# Side-chain substitutions in a nanobody against a thioredoxin family protein

The target was a thioredoxin family protein from the Terrabacteria group.

Target sequence: MKIVKISAIWCGGCLVMNKVWENIKRNYPSIEIISLDFDMDSEEVEKYNVGEILPVTIFYKNDNEVKRINGEVKEQVLIDVIEELK

Starting nanobody, numbered sequentially along the chain: QVQLQESGGGLVQPGGSLRLSCAASGSISSLILVGWYRQAPGKQREPVAISGNDVITKYAEPVKGRFTISRDNAQNKVYLQMNSLKPEDTAVYYCWLKNIRTMEESWGQGTQVTVSS

In silico complex, binder last:
Amino acid sequence: MKIVKISAIWCGGCLVMNKVWENIKRNYPSIEIISLDFDMDSEEVEKYNVGEILPVTIFYKNDNEVKRINGEVKEQVLIDVIEELK
Amino acid sequence: QVQLQESGGGLVQPGGSLRLSCAASGSISSLILVGWYRQAPGKQREPVAISGNDVITKYAEPVKGRFTISRDNAQNKVYLQMNSLKPEDTAVYYCWLKNIRTMEESWGQGTQVTVSS
């Protein structure tokens, strides 16, 4: 399983989720998590066709996108998706 | 549209320092993302540093620890302090603003930085 998360330094919802991502990384150390900055990584970010709503969290299984979440969510929402896709 | 004018470029020896300045014609506020890009000969323009309000910054890997972006919202100025300069830092440096409400971008005309013996 791979997760791509896209954030920006000006995005309030993204900042709120920093602690959430610390917890996910601790509890799921085997999951590859790729973090992209909307502005510093703009060329790579274009490949994911993100809209104007940040953060964006994209779940991959076997190199295929299986789930996408737009906007701030609670930690349990991410945990539920991870456990479903395991 | 905000107009941007860079200054402070020039010729410097390896290991030297330069400070770039950018004057903005309008207010730079918490809704304005500021930054510096550079373009070396034969290469695409690339980000160097960006700054939001409240000292939140990001840097491109090749410049981390050597370059420091800062902003003076009261004076509508953006700065790039460049220390420990290397020949690979040779480029035209562009000041950049992004209005995060409208997503509109503004660019300066660029200032040449040359790092050579």

Every structure described here was modelled, and every gain, loss or tie was estimated by computation rather than measured.

## Position 52 and its CDR2 neighbours

The first variant combined Gly52→Tyr and Tyr59→Gln in the nanobody's CDR2, and it outperformed the starting design in silico. Gly52 had only grazed the target's Ile9, whereas the tyrosine packed against both Ile9 and Trp10. Position 59 made marginal contact with the target's Met40 before and after. A side chain covering two hydrophobic residues was the likelier source of the gain, although the substitutions were not tested separately. Both were kept, and this variant became the current lead.

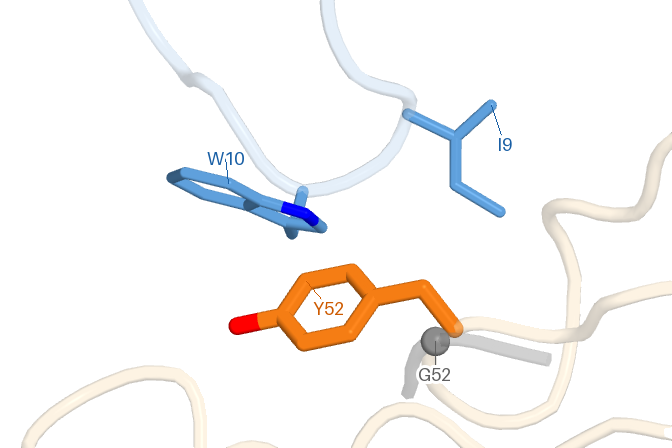
Gly52→Tyr beside the target's Ile9 and Trp10, with the old side chain in gray, the new one in orange and target residues in blue. Here and below, any dashes link polar atoms that lie close in one sampled model; the text counts only contacts that most of the models share.

Ser51→Asp with Tyr52→Arg ranked far lower than the current lead. Ser51 had lain at the fringe of the target's Ile9 and Tyr52 against Ile9 and Trp10, but the variant could not be placed reliably on the target. Two charges beside a nonpolar patch may have been costly to shield from water. Neither was retained.

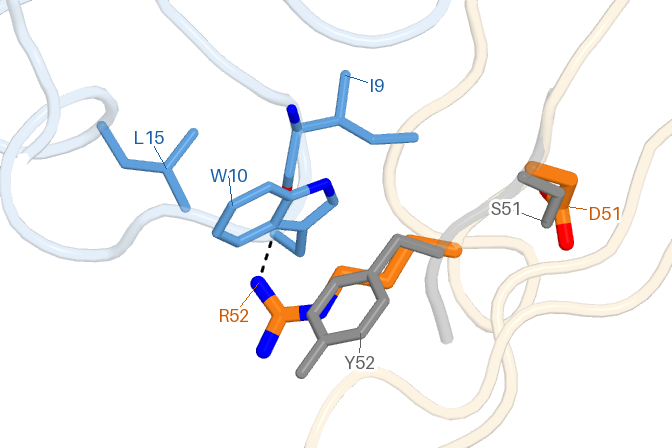
Tyr52→Arg and Ser51→Asp, with the target's Ile9, Trp10 and Leu15.

Tyr52→Asp alone was inferior by the score. The aspartate still lay against the target's Ile9 but lost Trp10, suggesting that a short, charged side chain was a poor partner for the indole ring. A salt bridge gained between the nanobody's Lys58 and the target's Asp37 did not make up the difference.

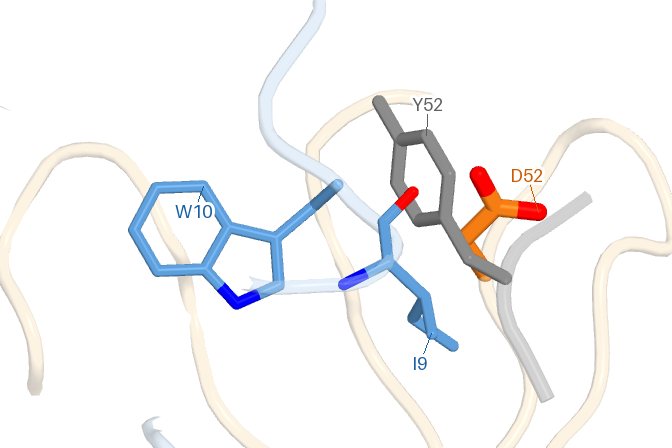
Tyr52→Asp next to the target's Ile9 and Trp10.

With Tyr52→Ala, the ranking was essentially unchanged. Alanine's methyl group reached the target's Ile9 and Trp10, just as tyrosine had. The position therefore seemed to need nonpolar contact with both residues more than it needed an aromatic ring. Tyrosine stayed in the current lead.

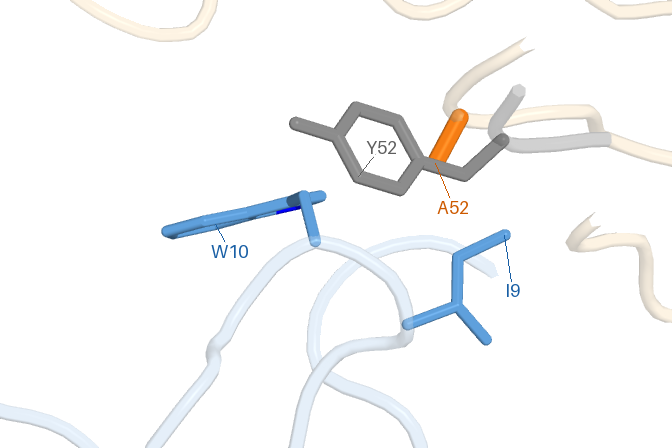
Tyr52→Ala next to the target's Ile9 and Trp10.

## CDR1, CDR3 and the rim of the interface

Leu33→Asn in CDR1, paired with Trp96→Lys in CDR3, underperformed by a wide margin in silico and left the binding pose uncertain. Leu33 had packed against the target's Ile9, Trp10 and Asp39, while Trp96 had only brushed Asp39. Asparagine resembles leucine in size but is polar, so it may have spoiled a central hydrophobic contact. The loss of the large tryptophan could also have unsettled the nanobody itself. The pair was discarded.

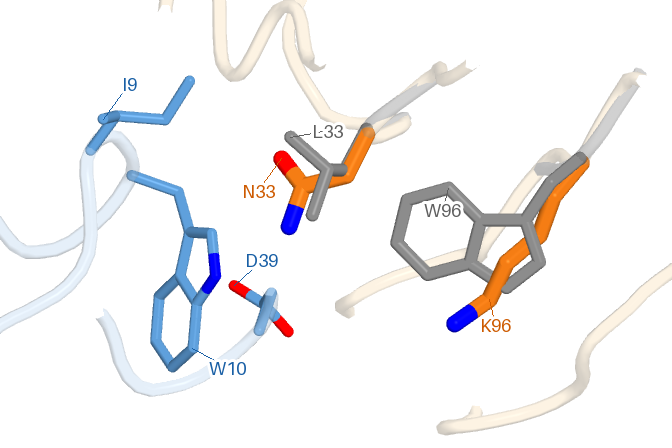
Leu33→Asn and Trp96→Lys, laid onto the earlier design's pose, with the target's Ile9, Trp10 and Asp39.

The combination of Thr57→Arg in CDR2 and Ile100→Trp in CDR3 also ranked much lower. Thr57 had made slight contact with the target's Ile9, and Ile100 had rested on Trp10. No dependable pose emerged for the variant. Both replacements were considerably larger than the originals, so crowding was a plausible cause, though it could not be assigned to either one.

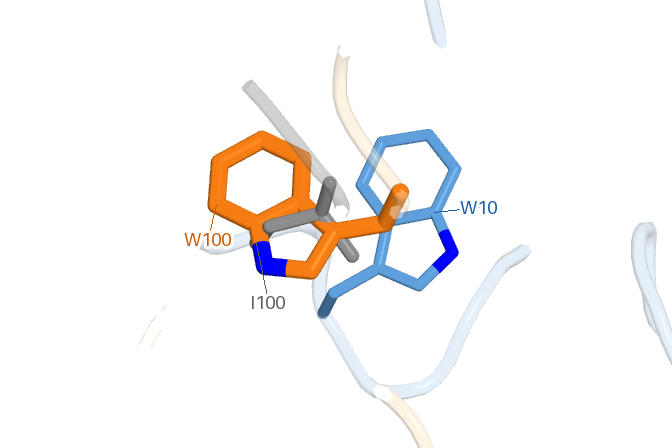
Ile100→Trp beside the target's Trp10.

Glu104→Arg, in CDR3, scored on a par with the current lead. Neither side chain held a steady contact with the target, which probably explains why even a charge reversal mattered so little. Glutamate was retained.

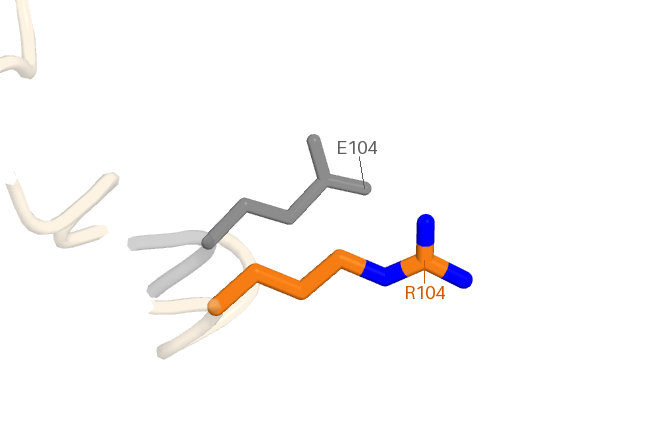
Glu104→Arg, with no target residue close enough to be drawn.

Asn53→Ser, in CDR2, was superior by the score. Neither asparagine nor serine touched the target consistently, but elsewhere the nanobody's Trp96 now packed against the target's Asp39. The smaller residue may have let the loops settle differently, although its own contacts offered no explanation. Ser53 was carried forward in the current lead.

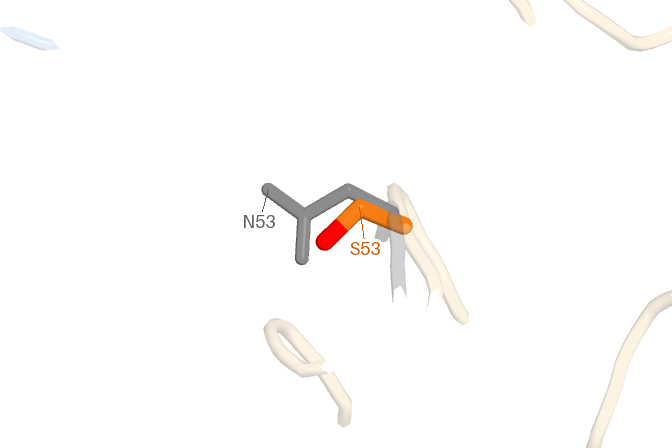
Asn53→Ser, which lies too far from the target for any of its residues to be drawn.

## The surface facing the target's Asp37, Asp39 and Met40

Lys58→His together with Gln59→Trp, both in CDR2, was expected to reduce affinity sharply. Lys58 had packed against the target's Ile9 and Met40, and histidine kept only Met40. Tryptophan, for all its size, brushed Met40 as lightly as glutamine had. The nanobody's framework residue Tyr37 also lost a hydrogen bond to the backbone of the target's Asp39. Lysine's long, flexible chain may have spanned this surface better than a compact ring, but the two substitutions could not be separated, and both were dropped.

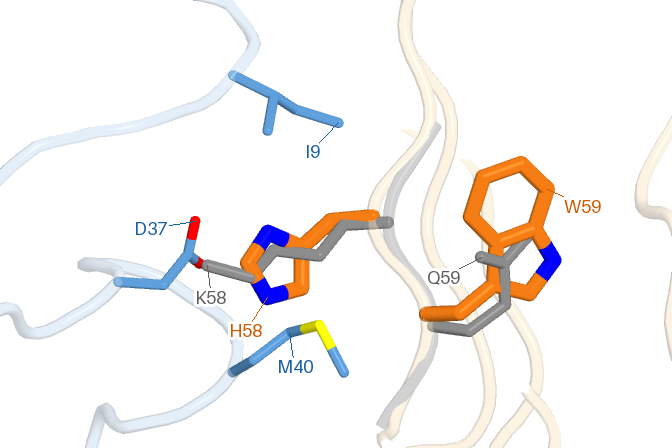
Lys58→His and Gln59→Trp, with the target's Ile9, Asp37 and Met40.

A CDR3 variant carrying Lys98→Met and Ile100→Lys ranked far below the current lead, with no well-defined pose. Lys98 had formed a salt bridge with the target's Asp39, which neutral methionine cannot do, and the nonpolar residue on the target's Trp10 had become a charged one. The net charge was the same, suggesting that the placement of charged and nonpolar groups mattered more than their sum. The current lead was unchanged.

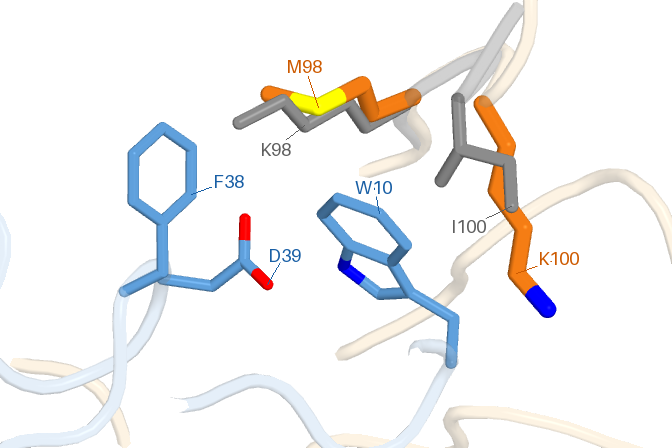
Lys98→Met and Ile100→Lys, laid onto the earlier design's pose, with the target's Trp10, Phe38 and Asp39.

## The loops around the target's Ile9 and Trp10

Ile56→Arg with Gln59→Tyr, which restored the starting residue at position 59, was expected to enhance affinity. Ile56 had simply packed against the target's Ile9. Arginine instead formed a hydrogen bond to the Ile9 backbone and reached Leu15 on a target helix, as suits a long aliphatic chain tipped with hydrogen-bond donors. Position 59 remained at the edge of the target's Met40, so arginine was the more probable contributor, though it was not isolated. The bond from the nanobody's Tyr37 to the backbone of the target's Asp39 was lost here too, and so appeared dispensable. Both substitutions entered the current lead.

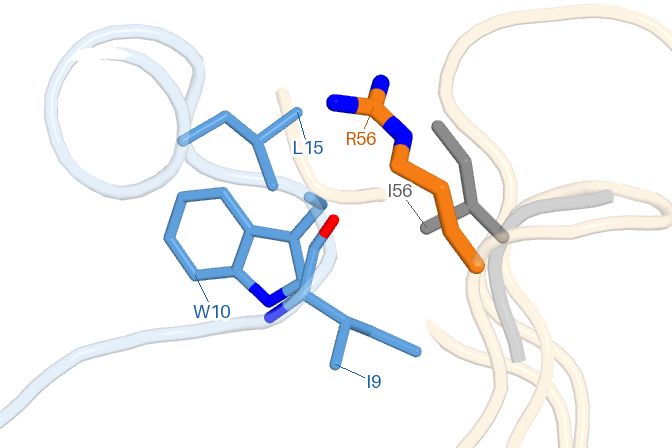
Ile56→Arg among the target's Ile9, Trp10 and Leu15.

Tyr52→Pro and Arg56→Thr together were greatly inferior by the score, and the variant's position on the target was unresolved. Threonine was probably too short to reproduce arginine's contacts with the target's Ile9 backbone and Leu15. Because alanine had been tolerated at position 52, any harm from proline more likely came from its constraint on the CDR2 backbone than from its small size. Neither was adopted.

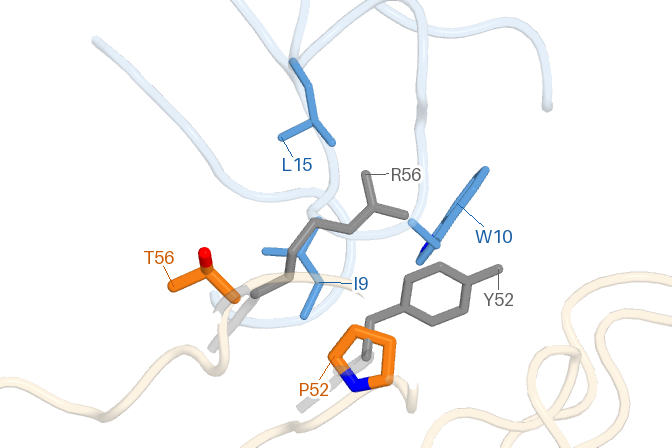
Arg56→Thr and Tyr52→Pro, with the target's Ile9, Trp10 and Leu15.

In CDR3, Ile100→Thr plus Met103→Val underperformed in silico. Both original residues had packed against the target's Trp10 in the current lead. Threonine kept that contact with a smaller, more polar side chain, while the short valine made no steady contact at all. Thinner nonpolar cover over the indole ring was a reasonable explanation, and the originals were kept.

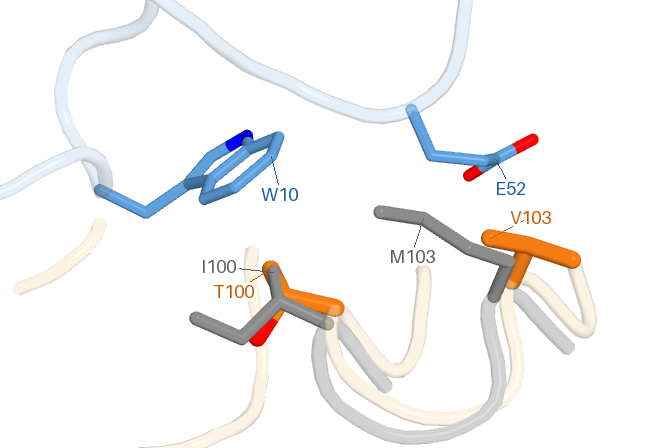
Ile100→Thr and Met103→Val, with the target's Trp10 and Glu52.

The CDR2 pair Tyr52→Leu and Thr57→Val ranked lower than the current lead. Leucine packed against the target's Trp10 but lost Ile9, and valine grazed Ile9 just as threonine had. This was the converse of aspartate at position 52, which had kept Ile9 and lost Trp10. Hydrophobicity alone thus seemed insufficient without a shape that met both residues, although Val57 may have shared in the decline. The pair was set aside.

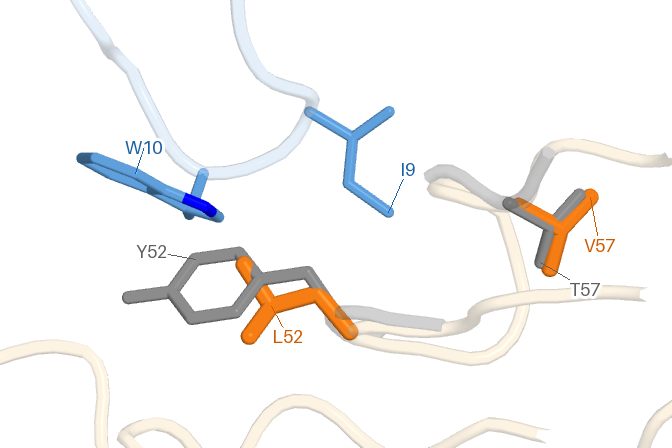
Tyr52→Leu and Thr57→Val beside the target's Ile9 and Trp10.

Leu33→Ile with Lys58→Gly was expected to reduce affinity severely, and no trustworthy pose was found. Glycine removed the side chain that, in the current lead, lay against the target's Asp37 and Met40. Isoleucine preserved the nonpolar character of position 33, but its branch nearer the backbone may have fitted poorly among the target's Ile9, Trp10 and Asp39. Either could have been responsible, and neither was kept.

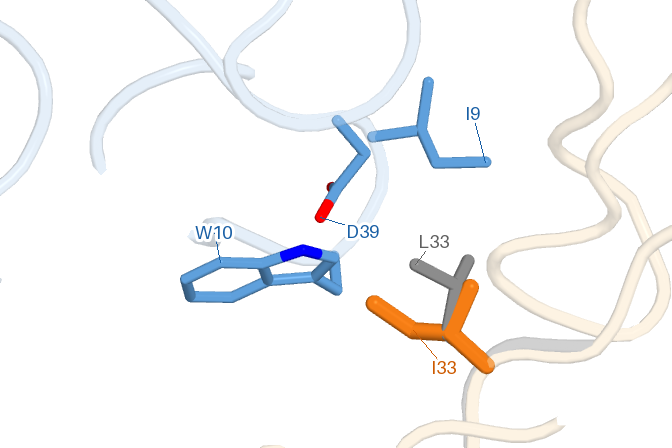
Leu33→Ile, laid onto the earlier design's pose, with the target's Ile9, Trp10 and Asp39.

Tyr52→Gly and Arg56→Ile, both reversions to starting residues, ranked far lower. Glycine lost the target's Trp10 and only skimmed Ile9. Isoleucine packed against Ile9 but gave up the backbone hydrogen bond and Leu15. The nanobody's Lys58 regained its salt bridge with the target's Asp37, again without rescuing the variant. Since only Ser53 now distinguished this sequence from the start, the comparison supported a large joint contribution from Tyr52 and Arg56, which both stayed.

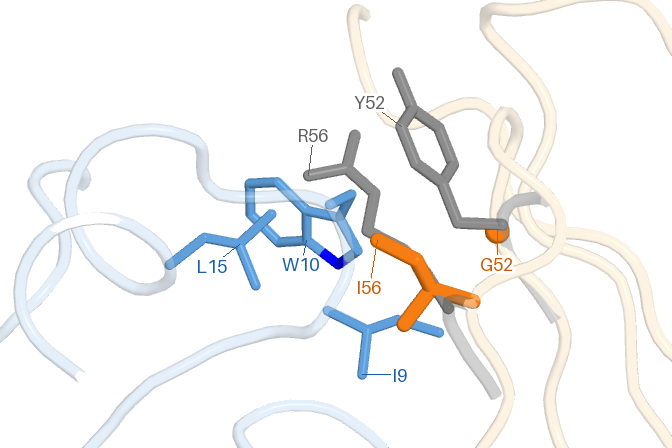
Arg56→Ile and Tyr52→Gly, with the target's Ile9, Trp10 and Leu15.

## The interface as a whole

The best design overall carried Gly52→Tyr, Asn53→Ser and Ile56→Arg, with position 59 back at tyrosine. It ranked far higher than the starting nanobody, and its interface was predicted with moderate confidence.

Final sequence: QVQLQESGGGLVQPGGSLRLSCAASGSISSLILVGWYRQAPGKQREPVAISYSDVRTKYAEPVKGRFTISRDNAQNKVYLQMNSLKPEDTAVYYCWLKNIRTMEESWGQGTQVTVSS

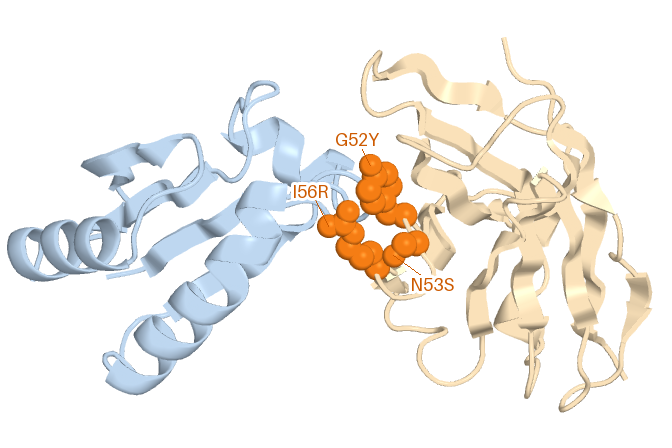
The final complex, with the target in pale blue, the nanobody in pale orange and the side chains that differ from the start as orange spheres.

The predictions favored close nonpolar packing around the target's Ile9 and Trp10. The nanobody's Leu33 and Tyr52 met both, with alanine serving about as well at position 52, while Ile100 and Met103 covered Trp10. Ile50 lay against the target's Ile9 and Met40, and framework Pro47 against Met40, though neither was varied. Around this core, the favored designs had long, basic side chains: Arg56 for the target's Ile9 backbone and Leu15, Lys58 along its Asp37 and Met40, and Lys98 for a salt bridge to its Asp39. Serine was preferred to asparagine at position 53, despite making no steady contact.

The predictions disfavored aspartate at position 52 and, on the weaker evidence of paired substitutions, glycine, proline, leucine or arginine there. With the same caution, they argued against replacing Leu33, shortening the side chains at 56, 58 or 103, removing the charge at 98, or placing a bulky, polar or charged residue at 100.